Exploring a minibinder against ribosomal protein uS3

The starting design is a 63-residue minibinder with three helices, aimed at bacterial uS3, a protein of the small ribosomal subunit. The structures and binding changes described here are all predictions, not measurements.

Target sequence: MGQKVNPISFRLPLNKDWQSKWFSKGNFAKNLAEDLAIRQAIEKKYGKTAGIGRVEVLRDNDSITVNLHSSKPGILIGRSGQGVIELKAYLLKNVAIYKTMDSNKQPKIKVDVIEIKAPELNAQLVAENIAIQIEKRIPFKRATKQAIQKTMEMRAKGIKIQVSGRLGGAEIARSEKYGEGSVPLGRLKANVDYGYAIAMTTYGTIGVKTWIYKGDILKEEKEKN

Starting design: ENLMQVLNRAIALIAEMERQGKDEDDIRYIAMMTFRVMTSALDDSDKIPFLYNLIREAEEILQ

Predicted structure:
């Protein structure tokens, strides 16, 4: 008998977009750990600077393909492709944590960089842009309202932004929510893109959470294919 | 307990299910759901309860 589905597990903002292609058979623990380590290493190396909105990991028997979807592909590629070479070396060093005893068995890693043409529809990039503006002392209300306007002009169905912390330098931390349109966070089939970024200010950190609803799962397949 | 500690427990249980030869569909389900939690749009603190539920399910399979 199959596993029953836990209702708490269905509260995730799930989509049908498989960001990894290793669930065929066997080696589940190993493949899971490696996939997540690759994603964590990329986040640690680039943070907010390279405009990465989506990471796809595709696994073949002897190779791993990492697709980086970025609004700033030039930063990732670098001069004469040197950035890709550096990333491959960095990943082999970090993915190899479990494979140090078998250095000759390291996987082939391919890195592809894919441009995001509409960064206003990517929740992570929107959150990062708001955080950067707050760090540059742009009023958080202005940064948030401008982001909402730009996302809705790109025909998103809804956007929600929550900022938390010592907003505007206030002594007491609080949260404020802004939004337009519909963001159906309670539906299991809803394709809600989520992003989170931190603005480092002289009076502490400000957290920026962004949810963007672009439509149901079928529309996401059209965008990539 | 932080997110990485909980994740490492989930991964260890997946490896133990593989070692004991548990039903592959059950192992795949736990691994797939762990992956979906970790790659979801949730922040780290919201992911932990989902991982605890998966850990409990894995422990029941191992009994």

The binder's first two helices lie against a largely hydrophobic stretch of the target. From the first, L7, I11 and I14 rest along the target helix bearing F28, A29, L32, A33 and L36. From the second, M32 and F35 reach the target's aromatic W18, W22 and F23. Each mutant is built on the running best, initially this design, and compared with it.

1. A31W/S40Y. The binder's A31 sits against the target's F28, while S40, in a loop, has no lasting contact. This mutant is predicted to bind far more weakly, and no reliable pose emerges. Tryptophan may be too big for the space beside F28, though the tyrosine could also contribute.

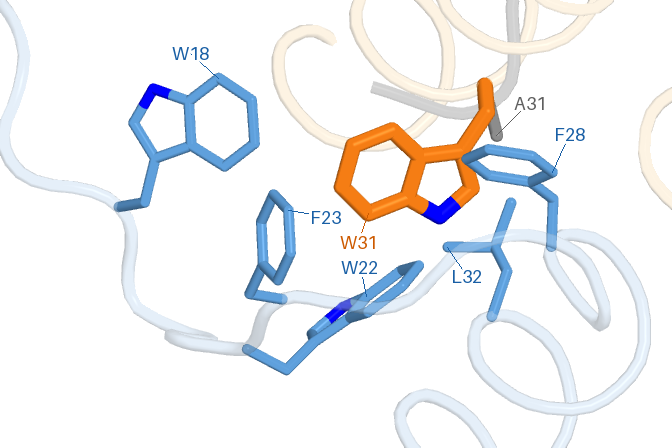
A31W near the target's W22, F23, F28 and L32, with the old side chain gray, the new one orange and target residues blue. Each close-up shows one of several predicted models, with close polar atoms joined by dashes; some don't hold up in repeat predictions, and the text doesn't count them.

2. E18L/F50S. The binder's E18 hydrogen-bonds to the backbone of the target's N27 and F28, and F50 makes no regular contact. Predicted binding is much weaker, with no trustworthy placement. Leucine cannot accept those hydrogen bonds, and losing the phenylalanine might also loosen the binder's fold.

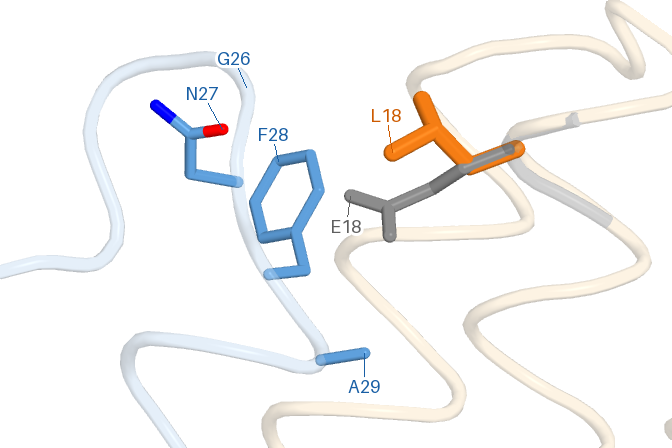
E18L, overlaid on the earlier pose, beside the target's G26, N27, F28 and A29.

3. A15S/M38F. On the binder, A15 grazes the target's A29 and M38 leans on its L36. The pair is predicted to bind more weakly. S15 still only grazes A29, while F38 touches the target's L36 and Q40, and the pose shifts. A rigid ring may fit less comfortably than flexible methionine, though serine is also a poorer helix former than alanine.

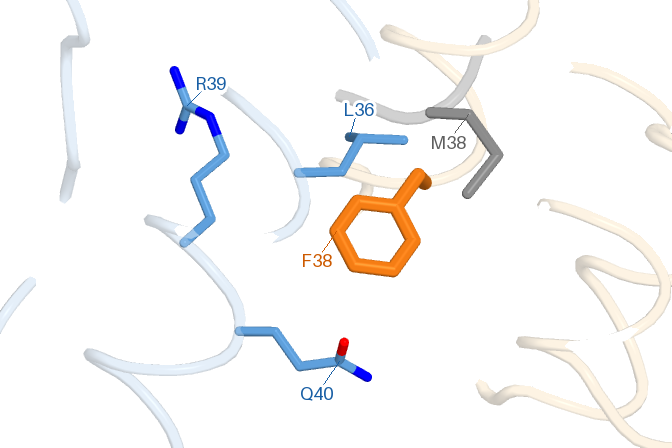
M38F beside the target's L36, R39 and Q40.

4. I11N/E24T. The binder's I11 nestles among the target's A29, L32 and A33, and E24 touches its F28. The prediction is again for weaker binding. T24 keeps its contact, and N11 hydrogen-bonds to the A29 backbone but leaves L32 and A33. The binder shifts, picking up the target's L188 and V192. The new polar bond probably does not repay the lost hydrophobic packing.

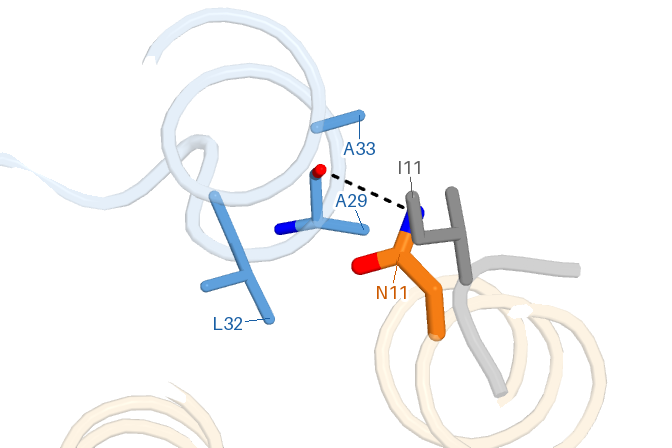
I11N beside the target's A29, L32 and A33.

5. I14A/F35I. The binder's I14 covers the target's F28 and A29, while F35 lies among its W22, F23, L32, D35 and R39. This mutant is expected to bind far more weakly and has no dependable pose. Both side chains shrink, plausibly leaving gaps in the interface, but their effects cannot be separated.

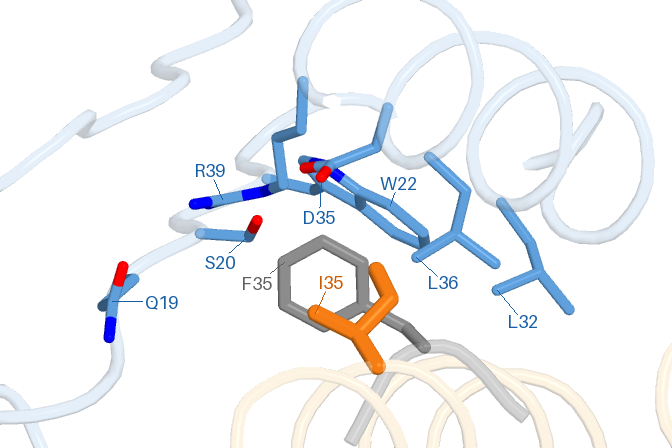
F35I among the target's S20, W22, L32, D35, L36 and R39.

6. A15E/L42M. The binder's A15 and L42 only brush the target, at A29 and Y194 respectively. The mutant is predicted to bind more tightly and becomes the running best. E15 still just brushes A29, M42 has no settled partner, and the binder's R28 adds packing against the target's F23. These contacts do little to explain the gain, and neither replacement can be credited alone.

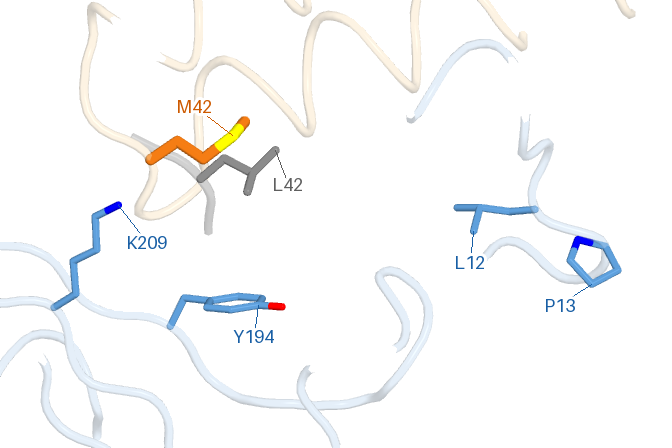
L42M with the target's L12, P13, Y194 and K209.

7. F35H. In the running best, the binder's F35 touches the target's F23, L32, D35, L36 and R39. With histidine there, the design is predicted to bind more tightly, so this replacement is carried forward too. H35 packs against the target's W22, F23, L32 and D35 and hydrogen-bonds to its S20 and D35. A flat ring with polar nitrogens seems to suit this partly oily, partly polar pocket.

   Elsewhere, the binder's R28 gives up its packing on the target's F23. The binder's R36 gains a salt bridge to the target's E135, a hydrogen bond to the I198 backbone and packing on M200.

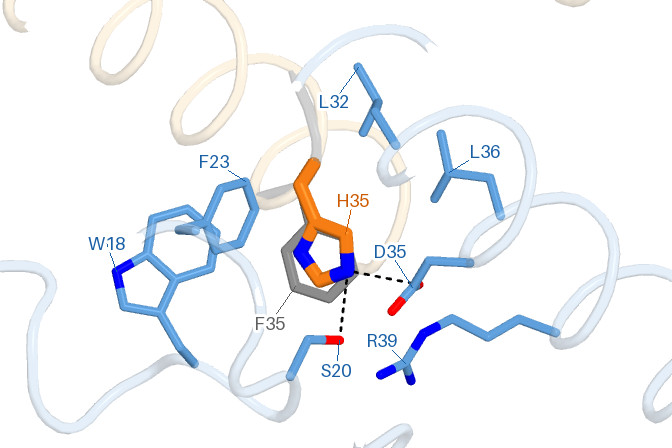
F35H, with the old binder overlaid on the new pose, near the target's S20, F23, L32 and D35.

8. I14L/R36F. The binder's I14 rests on the target's F28 and A29, while R36 touches its W18 and M200 and bonds to E135 and I198. Modelled binding is weaker. L14 keeps only A29, F36 lies against the target's K16 and W18, and the pose moves. Phenylalanine cannot supply arginine's polar links, a likely cost alongside the lost F28 contact.

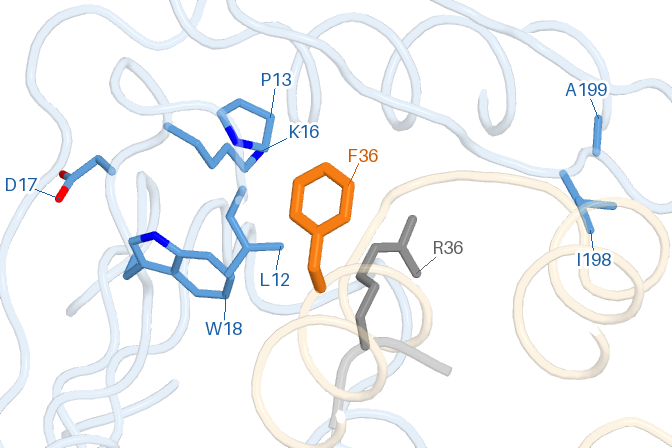
R36F near the target's K16, W18, I198 and A199.

9. A41G/D43M. The binder's A41 touches the target's I132 and K136 and hydrogen-bonds through its backbone to E135, while D43 has no steady partner. Predicted binding is about the same, so the running best stays. G41 keeps the backbone bond but loses the packing, and M43 meets the target's R137. The binder's R36 loses its salt bridge, suggesting that this link alone is not decisive.

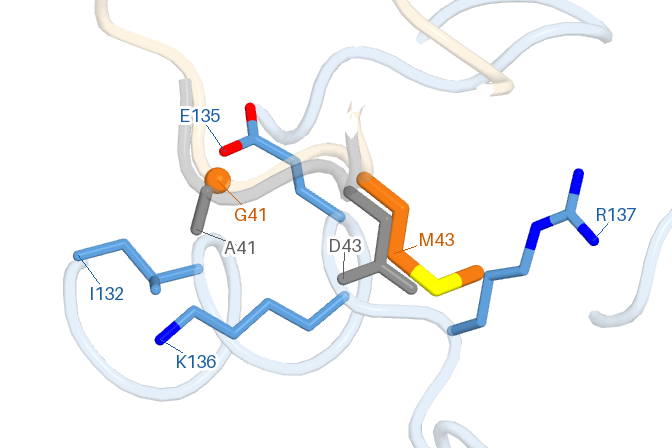
A41G/D43M beside the target's I132, E135, K136 and R137.

10. D43M. The same replacement of the binder's unengaged loop aspartate now comes alone. It leaves predicted binding essentially unchanged and is not kept. M43 again reaches the target's R137, and the binder's V37 touches the target's M200. These added contacts apparently bring little net benefit.

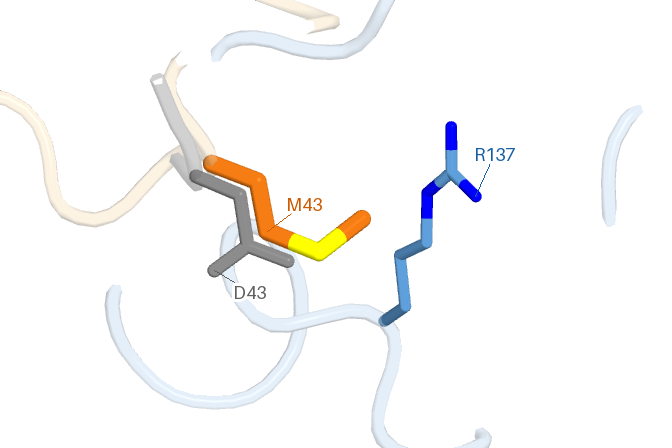
D43M beside the target's R137.

11. I30T. The binder's I30, in the second helix, has no consistent contact with the target. The mutant is predicted to bind more weakly. T30 makes no contact either, but the binder's I11 loses the target's A29, and its M32 loses the target's L14. The effect is probably indirect, with the smaller, polar threonine supporting the helices less well.

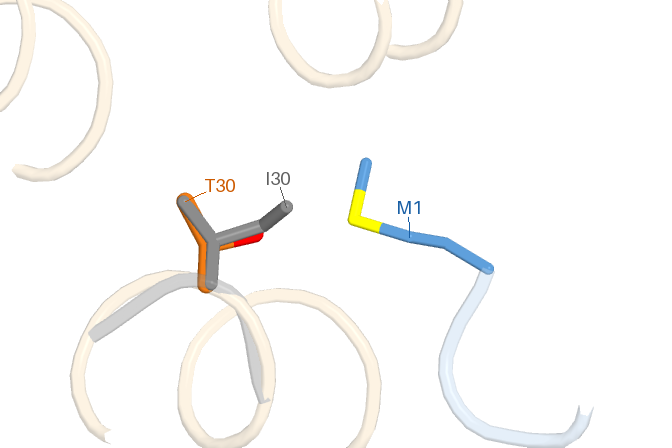
I30T, with the old binder overlaid on the new pose, and the target's M1.

12. S40E/A41G. The binder's S40 skims the target's E135, and A41 holds its I132, K136 and E135. Together the replacements are predicted to weaken binding. The pose shifts, leaving both residues only faintly touching the target around Y194, and the binder's R36 loses E135, I198 and M200. Since A41G was tolerated in mutant 9, suspicion falls on the glutamate, which the target's E135 may repel.

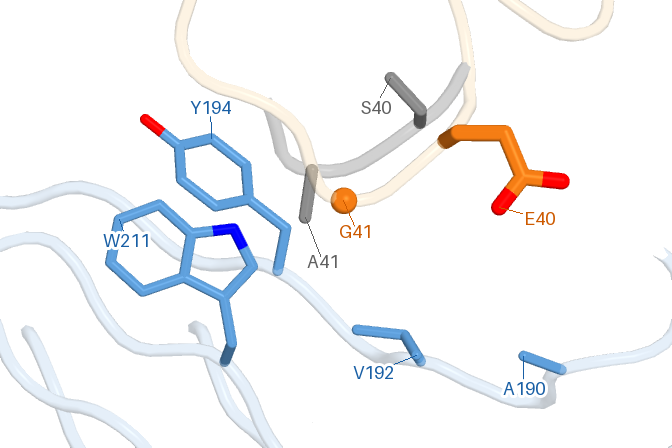
S40E/A41G, with the old binder overlaid on the new pose, near the target's V192, Y194 and W211.

13. I30T/M33S. The binder's I30 has no regular target contact, and M33 lightly touches the target's L12 and M200. This pair is predicted to bind much more weakly. Neither new residue engages the target, the pose shifts, and the binder's R36 loses its bonds to E135 and I198. The drop exceeds that of I30T alone, so M33S appears to add harm, perhaps by further unsettling the second helix.

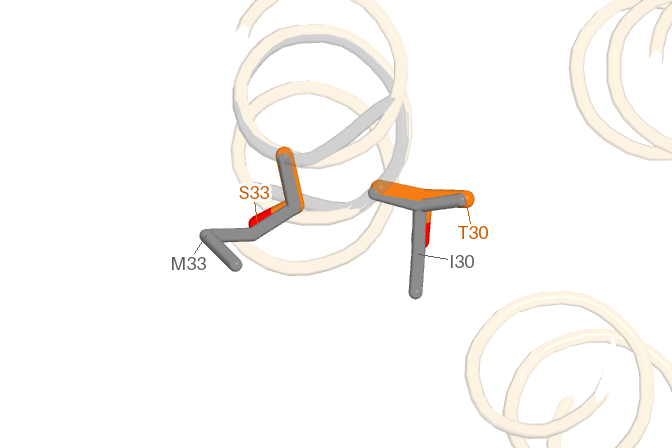
I30T/M33S, with the old binder overlaid on the new pose and no target residue near enough to draw.

14. N2S/A41G. The binder's N2 does not engage the target, while A41 meets its I132, K136 and E135. The mutant is expected to bind about as tightly as the running best, which remains in place. S2 stays free and G41 keeps the backbone bond to E135, while the binder's H35 and V37 pick up the target's L36 and M200 respectively. Alanine's methyl group again looks dispensable.

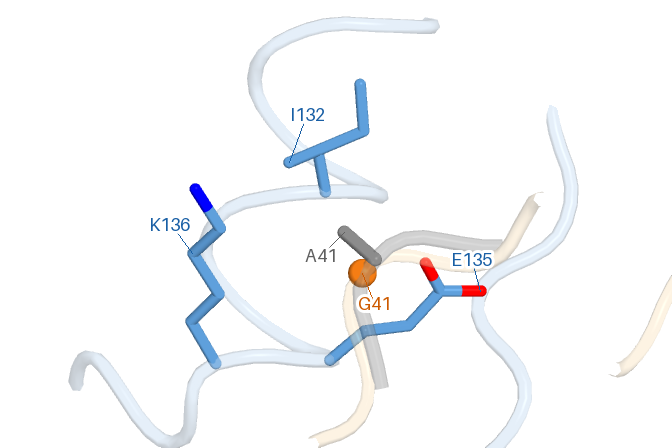
A41G beside the target's I132, E135 and K136.

15. P49V. The binder's P49, in the third helix, has no lasting target contact. Valine here is predicted to weaken binding. It finds no partner either, and although the binder's E57 gains a salt bridge to the target's R11, its R36 loses the bonds to E135 and I198. Proline may help set the geometry of the preceding loop.

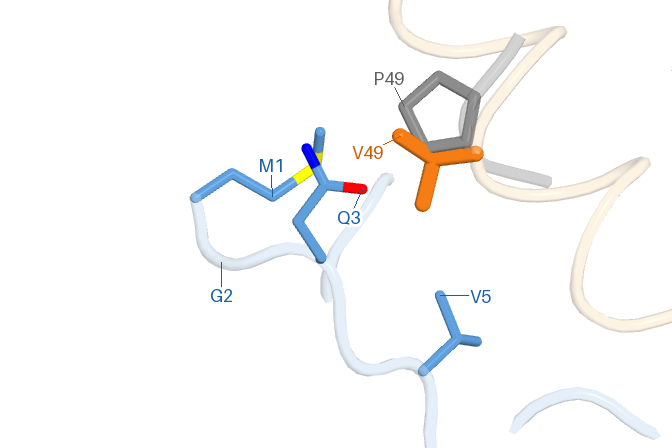
P49V with the target's M1, G2, Q3 and V5.

16. E18R/R28K. The binder's E18 hydrogen-bonds to the backbone of the target's N27, F28 and A29, while R28 bonds to the F23 backbone and lies on F28. The mutant is predicted to bind far more weakly. It adopts a different pose, with R18 bonding to the F23 backbone and both new residues packing on F23. Glutamate probably caps the exposed backbone NH groups at the start of the target's helix, a job neither arginine nor leucine can do, though neither was tried alone.

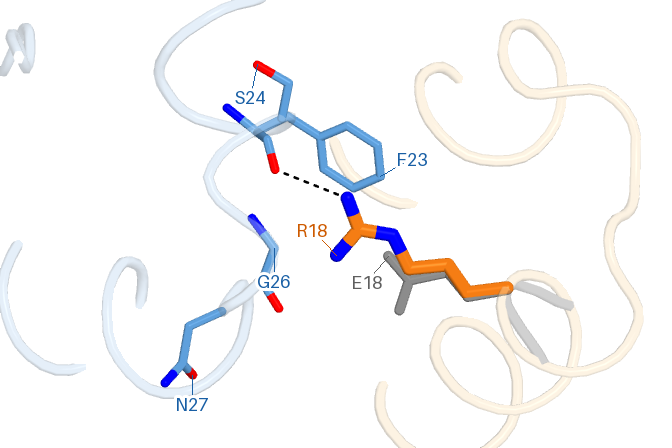
E18R, with the old binder overlaid on the new pose, near the target's F23, S24, G26 and N27.

The overall best is mutant 7, carrying A15E/F35H/L42M. It is predicted to bind much more tightly than the starting design, with a confidently modelled interface.

Final design: ENLMQVLNRAIALIEEMERQGKDEDDIRYIAMMTHRVMTSAMDDSDKIPFLYNLIREAEEILQ

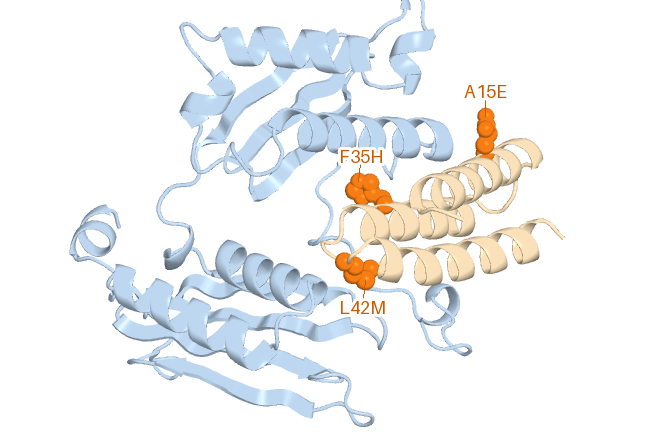
The final complex, with the target pale blue, the binder pale orange and side chains that differ from the start as orange spheres.

The predictions favor a binder that covers the target's F28 to L36 helix with well-fitted hydrophobic side chains, here I11, I14 and M38, with a small A31 beside the target's F28. They favor a hydrogen-bond acceptor at binder position 18 for the start of that helix. The clearest single preference is histidine over phenylalanine at binder position 35, combining ring packing with bonds to the target's S20 and D35. The binder's R36 reaches a second patch around the target's E135, I198 and M200, which its M42 and F50 also touch in the final model.

The predictions argue against polar replacements of the binder's I30 and M33 and against valine for P49, although these residues touch the target little or not at all. From paired replacements, they more tentatively discourage bulky rings at binder positions 31 and 38, a polar residue at 11, phenylalanine at 36 and a negative charge at 40. The changes tried at binder positions 2, 41 and 43 look tolerable but offer no predicted gain.